Substitutions in a nanobody designed against a 2'-5' RNA ligase

The target was the 2'-5' RNA ligase from Micromonosporaceae: MRTVELVCDPALEATVRAAWDRLAAVGLPSLARNIHPTNRPHLTLAAVDAFPPGAQARLAALCAAALPLPTHLDRITVLDGSAPLVWLVRPTPALTALHAGVWAVLSAAEGRRPWHEPGRWIPHLSLALRFRDADRRRARAVAGAARPTGAFVGARSYDGETRTVTALGG

The starting binder was a nanobody, numbered sequentially along its chain: QVQLQESGGGLVQPGGSLRLSCAASGFTDDVLQLSWVRQAPGEGREWVSSIIYSTGVTYYADSVKGRFTIARDNVKNTLYLLMDSLKSDDTAVYYCARFDSEDGKWSWGQGTQVTVSS

Computed backbone of the complex, before any changes:
């Protein structure tokens, strides 16, 4: 699996990591327990099985033109389906335009994940990967009720088979 | 508590127009996104169009782009889908849906039938 991901400015990243830490401190599921060097707060724009030829260069150019992106986090909640605990990201015209562009560059990609389709995509930063909905309000009380602001300042591609990241742009 | 009610469907000839409405019992600060989804006979649900509640930014599936327009009226708490240049492939039950940040879930209406037939 290959992803296209945005990463936060240092202050926003520290805020999200602190929320990870607060969840772990009370025994709730948390991404703080993932010690892999590639693990950091991020917004996934798309996921595919493999990039088509030339896609990485086009994605890098697209992200470089759009970043930095101001962002405003919304409420913490548990998403339906696979049940991740997430910090929702408020969409902006610039973020939605970037996301639609990434989706279009990947139109020929094999295994393009349907939940990233424009109009189905709910932008978010993950806090935990499998989380009980019954604990949603407790997680919100523990991890934070704030709706912080910041910016996305970088883009990367994560390769799930090799567990490596490649910068997109610069 | 939150109820979504679609209306405005009907029988129309190819090339015709319809306006669908979706009345809601209230749009709150928890609403992030509003959508239209359709289901043709014997098929799964197909996403049609969305509007981002806070910004008014709209999205359309490729199959309807340029023919359909999503709009909302915050005073009346109503979501619209204006459908022009209708084709037989547009025949489906049309559902409106909303995504709420409080519970992280989509809520759905009961649907309204659109039939495009010569």
């Amino acid at each position: 699996m290959r992803t296209v991901e945005l990463v936060c400015d240092p202050a926003l990243e520290a805020t999200v990591r602190a929320a990870w830490d607060r969840l772990a401190a009370v025994g709730l599921p948390s991404l703080a327990r993932n010690i892999h060097p590639t693990n950091r707060p991020h917004l996934t724009l798309a996921a595919v099985d493999a990039f088509p030829p030339g896609a990485q260069a086009r994605l890098a150019a697209l992200c470089a033109a759009a970043l930095p992106l101001p962002t405003h986090l919304d409420r913490i909640t548990v998403l339906d389906g696979s049940a991740p605990l997430v910090w929702l990201v408020r969409p902006t015209p610039a973020l939605t335009a970037l996301h639609a562009g990434v989706w279009a560059v990947l139109s020929a990609a094999e295994g393009r994940r349907p939940w990233h389709e424009p109009g189905r995509w709910i932008p978010h930063l993950s806090l935990a990967l499998r989380f009980r909905d019954a604990d949603r309000r407790r997680a919100r009380a523990v991890a934070g009720a704030a709706r912080p602001t910041g910016a996305f300042v970088g883009a990367r591609s994560y390769d799930g088979e090799t567990r490596t990241v490649t910068a997109l742009g610069g | 508590q939150v109820q979504l009610q679609e209306s405005g469907g009907g029988l129309v000839q190819p090339g015709g127009s319809l306006r669908l409405s979706c009345a809601a019992s209230g749009f709150t600060d928890d609403v992030l996104q509003l959508s239209w989804v359709r289901q043709a006979p014997g098929e799964g649900r197909e996403w049609v169009s969305s509007i981002i509640y806070s910004t008014g930014v709209t999205y359309y599936a490729d199959s309807v782009k340029g023919r359909f327009t999503i709009a909302r009226d915050n005073v009346k708490n109503t979501l619209y889908l204006l459908m022009d240049s209708l084709k037989s492939d547009d025949t489906a039950v049309y559902y409106c849906a909303r995504f709420d940040s409080e519970d992280g879930k989509w809520s759905w209406g009961q649907g309204t039938q659109v039939t495009v037939s010569s």

All structures and outcomes described here were computed predictions about the binding interface, not measurements.

The first mutant combined isoleucine 52 to tryptophan in CDR2 with serine 101 to threonine in CDR3, and was predicted to be advantageous. Trp52 kept the packing on target Pro91, reached Pro123 and hydrogen-bonded to Thr96. Thr101 retained a backbone hydrogen bond to target Thr77, while its side chain bonded to Arg75 and rested against Leu88. Nearby, binder Tyr59 replaced Gln33 and Ser50 in bonding to the backbone of target Gly119. Either substitution could have supplied the gain, and both were carried forward in the running best.

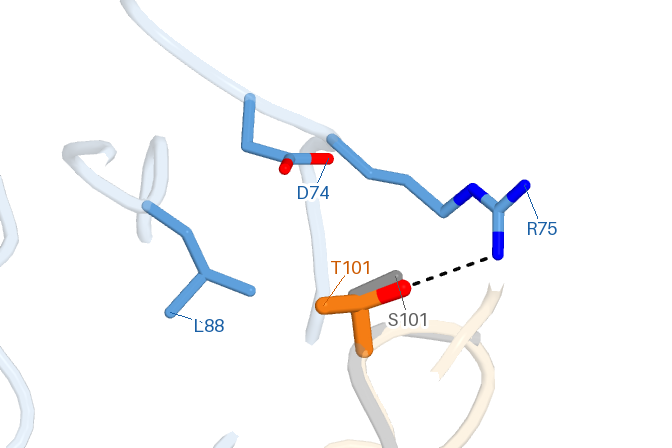
Serine 101 to threonine, with the old side chain in gray, the new one in orange, and target Asp74, Arg75 and Leu88 in blue. In every panel, a dashed line is a polar contact in that particular model; some don't hold up in repeat predictions, and the text doesn't count them.

Changing threonine 101 to histidine was predicted to be severely damaging. Histidine preserved the contacts with target Thr77 and Leu88 but lost the hydrogen bond to Arg75. Binder Phe99 and Trp106 also came away from target Leu88 and Ile122, respectively. Despite new packing elsewhere, the ring seemed to fit poorly where a compact hydroxyl side chain had sat.

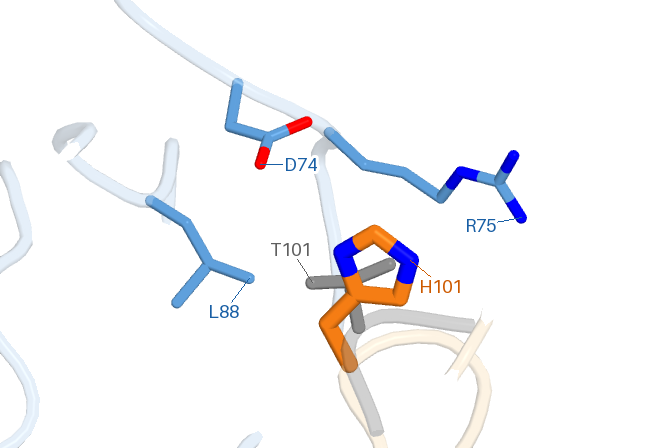
Threonine 101 to histidine, beside target Asp74, Arg75 and Leu88.

For glycine 104 to phenylalanine, also in CDR3, the predicted effect was highly damaging. The glycine backbone had hydrogen-bonded to Thr77 in a target strand, whereas the mutant could not be placed reliably on the target. Such a close approach probably left no room for an aromatic ring.

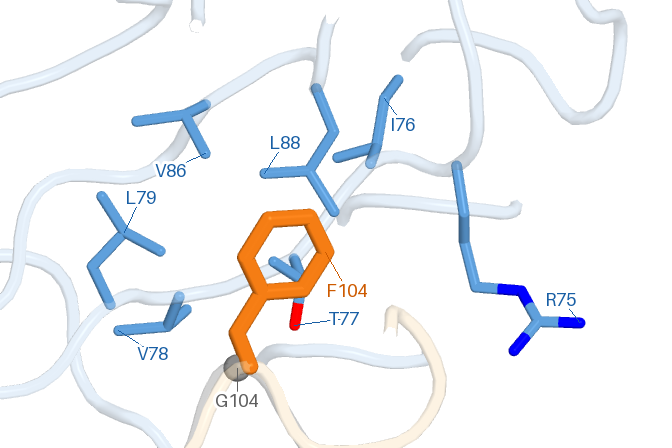
Glycine 104 to phenylalanine, overlaid on the earlier design's pose, near target Thr77, Val78, Leu79 and Leu88.

Leucine 34 to methionine, in CDR1, was predicted to be tolerated, with essentially no change from the running best. Neither residue made a lasting contact with the target, which plausibly explained why exchanging similar hydrophobic side chains mattered little. Leucine was retained.

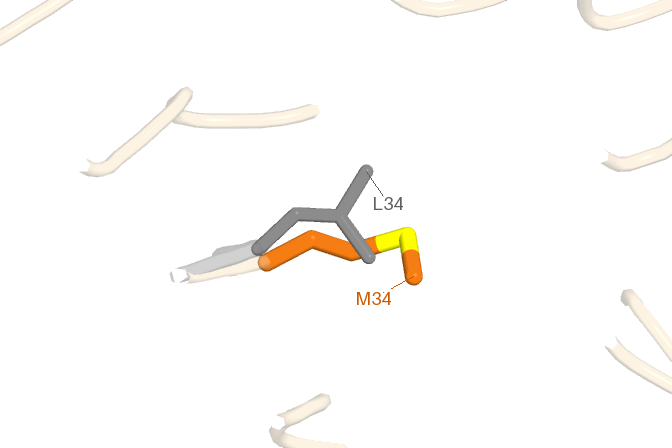
Leucine 34 to methionine, with no target residue near enough to be shown.

A mutant pairing tyrosine 59 to histidine in CDR2 with glycine 104 to phenylalanine was predicted to be severely damaging. The nanobody adopted a different pose. His59 lay against target Pro93 and Ala97, away from the tyrosine's partners Thr96, Pro118 and Gly119. Phe104 lacked the bond to target Thr77 and instead covered a patch including Arg75, Leu88, Pro91 and Ile122. This broad packing apparently did not compensate for the original arrangement. Since Phe104 had been very damaging alone, the histidine's share was unclear.

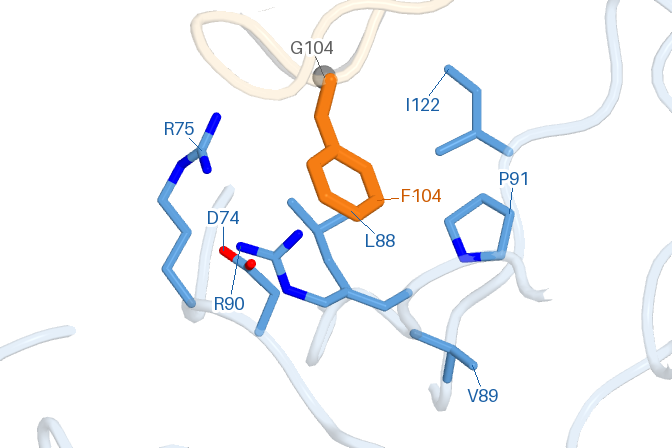
Glycine 104 to phenylalanine, with the old binder overlaid on the new pose, near target Arg75, Leu88, Pro91 and Ile122.

The substitution of tryptophan 52 to glutamate was predicted to be tolerated, but offered no advantage and was not kept. Glutamate still packed against target Pro91 and hydrogen-bonded to Thr96, although it no longer reached Pro123. Binder Trp47, Val57 and Tyr59 lost some packing, while Leu32 gained some and Asp30 formed a salt bridge with target Arg147. These changes may have balanced, and an aromatic ring appeared dispensable here.

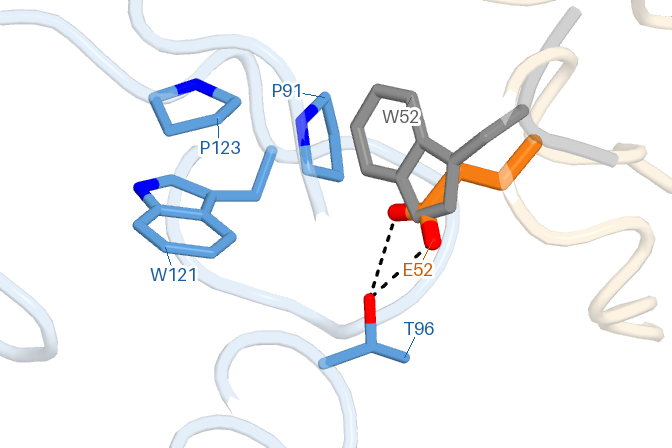
Tryptophan 52 to glutamate, among target Pro91, Thr96, Trp121 and Pro123.

Glycine 104 to alanine was predicted to be highly damaging. Alanine touched target Leu79 but gave up the backbone bond to Thr77. The disturbance spread, as binder Thr101 lost its bond to target Arg75, binder Phe99 its packing on target Leu88, and binder Tyr59 its bond to target Gly119. Even a methyl group therefore seemed enough to unseat CDR3, either by crowding or by restricting its backbone conformation.

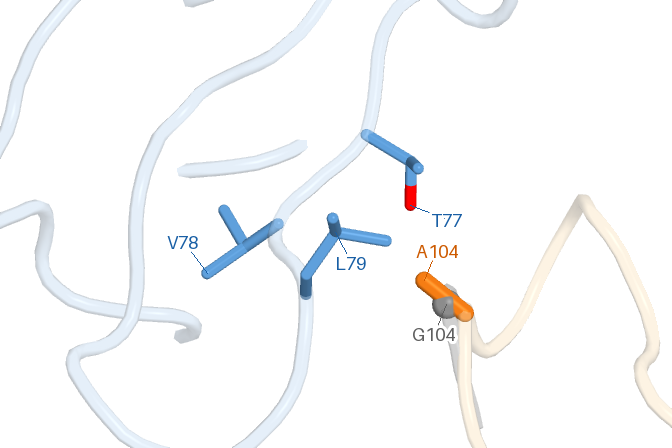
Glycine 104 to alanine, next to target Thr77, Val78 and Leu79.

With threonine 101 to glutamine, the predicted effect was damaging. Glutamine maintained the contacts with target Thr77 and Leu88, but lay against Arg75 and hydrogen-bonded to its backbone in place of its side chain. The longer residue presumably positioned its polar group less favorably than threonine had.

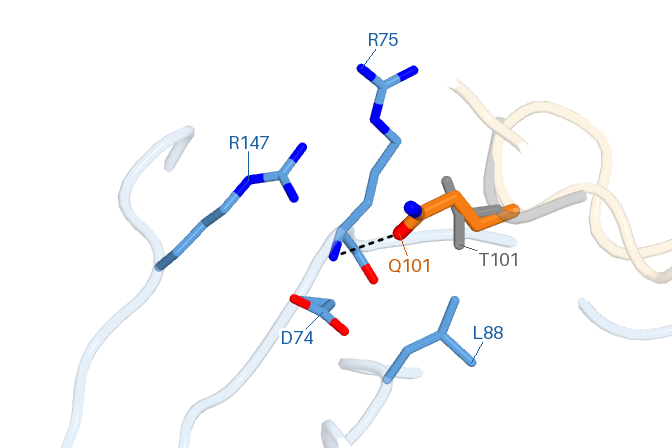
Threonine 101 to glutamine, with target Asp74, Arg75, Leu88 and Arg147.

In CDR2, threonine 55 to serine was predicted to be advantageous. Both residues only grazed target Pro91, and the one change elsewhere was the loss of the bond from binder Tyr59 to the backbone of target Gly119. The contacts thus did not explain the improvement. Ser55 joined Trp52 and Thr101 in the running best.

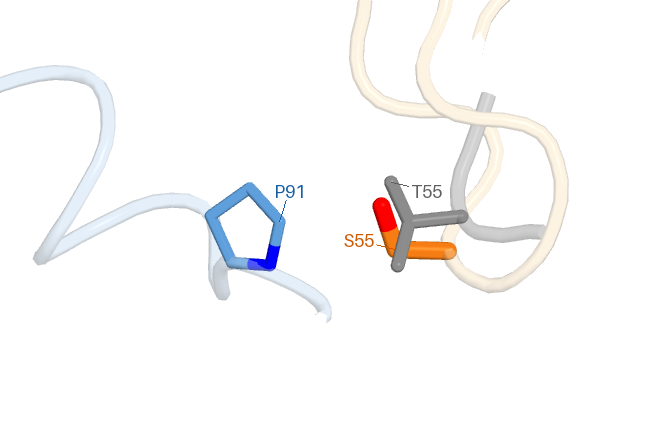
Threonine 55 to serine, near target Pro91.

Taking serine 55 to glycine was predicted to be damaging. The faint contact with target Pro91 disappeared, as did the hydrogen bond from binder Trp52 to target Thr96. Glycine may have made CDR2 too flexible, although these modest losses did not establish a cause.

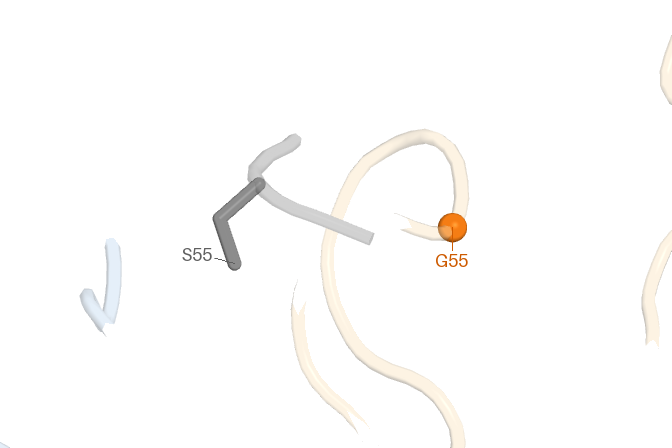
Serine 55 to glycine, with the old binder overlaid on the new pose and no target residue close enough to be shown.

The mutant carrying glycine 104 to leucine was predicted to suffer a severely damaging change. The glycine had bonded through its backbone to target Thr77, but with leucine no dependable binding arrangement emerged. Together with alanine and phenylalanine, this suggested that the loop could not accommodate a side chain here while lying against the target strand.

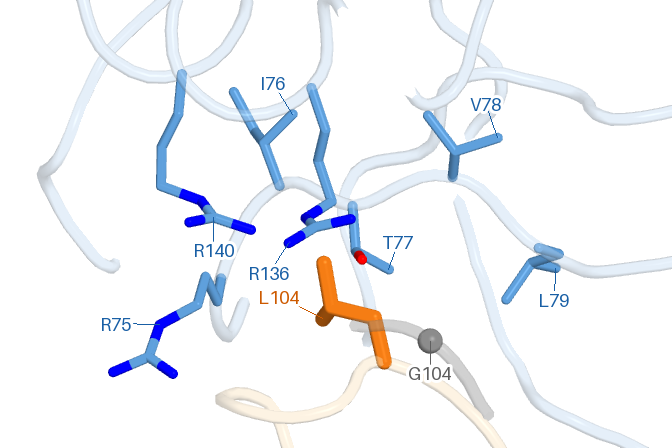
Glycine 104 to leucine, overlaid on the earlier design's pose, near target Thr77, Leu79, Arg136 and Arg140.

In CDR1, leucine 32 to phenylalanine was predicted to be tolerated, leaving the design about level with the running best. Leucine had rested on target Arg90, whereas the ring met Leu88, Val89, Ile122 and Pro123. That hydrophobic patch was chemically suited to phenylalanine, yet the wider contact brought no evident benefit, and leucine stayed.

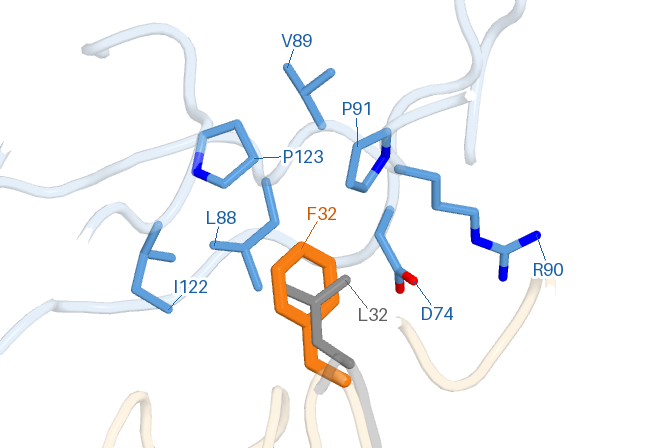
Leucine 32 to phenylalanine, among target Leu88, Val89, Arg90, Ile122 and Pro123.

Introduced together, tryptophan 52 to phenylalanine and tyrosine 59 to valine were predicted to be damaging. Phe52 still met target Pro91, but missed Pro123 and had no ring nitrogen to bond to Thr96. Val59 lost the tyrosine's packing on target Pro118 and merely brushed Thr96 and Gly119. New contacts from binder Leu32 and Gln33 apparently did not offset the smaller CDR2 side chains, though neither substitution could be blamed individually.

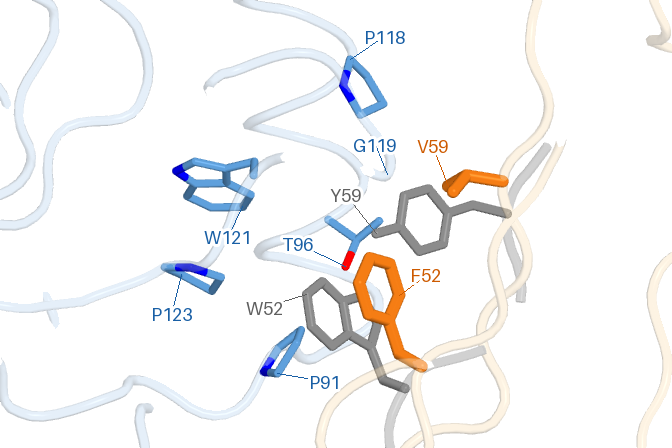
Tryptophan 52 to phenylalanine and tyrosine 59 to valine, with target Pro91, Thr96, Pro118, Gly119 and Pro123.

Serine 54 to glutamate in CDR2, combined with threonine 101 to serine, was predicted to be damaging. Glu54 turned a packing contact with target Arg90 into a salt bridge. Ser101, however, only leaned on target Arg75, losing the hydrogen bonds to Arg75 and Thr77 and the packing on Asp74 and Leu88. Binder Trp52 also lost its bond to target Thr96. Threonine's methyl group may have helped to orient its hydroxyl, but the paired changes left the responsibility uncertain.

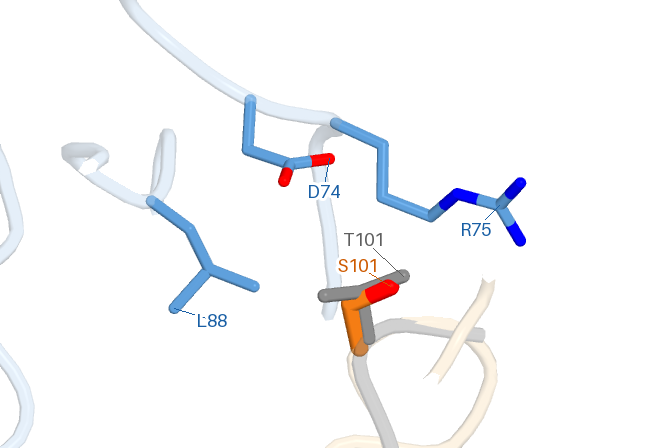
Threonine 101 to serine, beside target Asp74, Arg75 and Leu88.

Glutamine 33 to arginine, in CDR1, was predicted to be advantageous. Glutamine had scarcely reached target Gly119 and Ile122, whereas arginine packed against both and hydrogen-bonded to the backbone of Pro118 and Trp121. Its length and its guanidinium donors probably suited the carbonyl oxygens of this target loop. Binder Ser50 also regained its bond to target Gly119, while binder Trp52 lost its bond to target Thr96, which thus appeared inessential. This mutant became the running best.

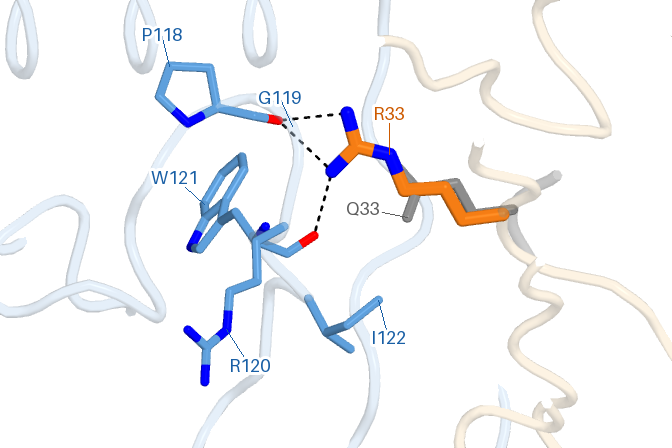
Glutamine 33 to arginine, against target Pro118, Gly119, Arg120, Trp121 and Ile122.

The best design overall carried Arg33, Trp52, Ser55 and Thr101. Together these were predicted to be highly advantageous relative to the starting nanobody, and the interface was modelled with confidence.

Its sequence was: QVQLQESGGGLVQPGGSLRLSCAASGFTDDVLRLSWVRQAPGEGREWVSSIWYSSGVTYYADSVKGRFTIARDNVKNTLYLLMDSLKSDDTAVYYCARFDTEDGKWSWGQGTQVTVSS

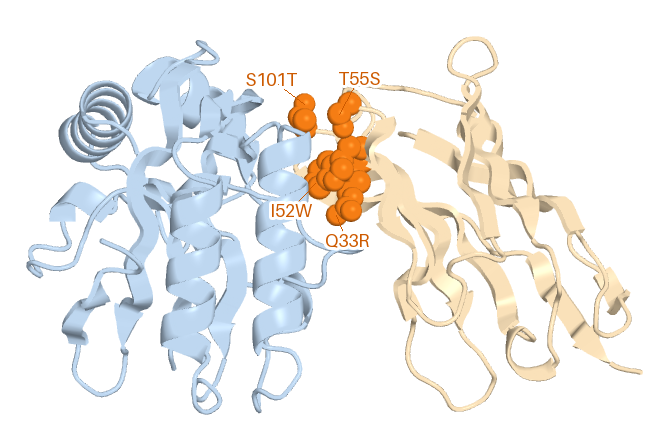
The whole final complex, with the target in pale blue, the binder in pale orange and the side chains that differ from the start as orange spheres.

The predictions favored a binder that laid CDR3 closely against the target strand around Thr77, with backbone hydrogen bonds from binder positions 101, 102 and 104. This called for glycine at 104 and a small, branched hydroxyl residue, threonine, at 101. Complementary charges surrounded this contact, although they were never varied. Binder Glu102 paired with target Arg75, Arg136 and Arg140, binder Asp30 with target Arg75 and Arg147, and binder Lys105 with target Asp80 and Asp133. The binder's aromatic Phe99 and Trp106, likewise unvaried, covered the hydrophobic patch formed by target Leu79, Leu88 and Ile122.

Along the target loop from Pro118 to Pro123, the predictions favored a long hydrogen-bond donor, arginine, at binder position 33, supported by Trp47, Ser50 and Tyr59. In the binder's CDR2, position 52 accepted tryptophan or glutamate, and position 55 preferred serine to threonine or glycine. The predictions argued most strongly against adding a side chain at 104 or placing histidine at 101, and also against glutamine at 101 and shrinking positions 52 and 59 together. Extra hydrophobic contact was no advantage in itself, least of all when it came at the cost of the backbone bonding to target Thr77.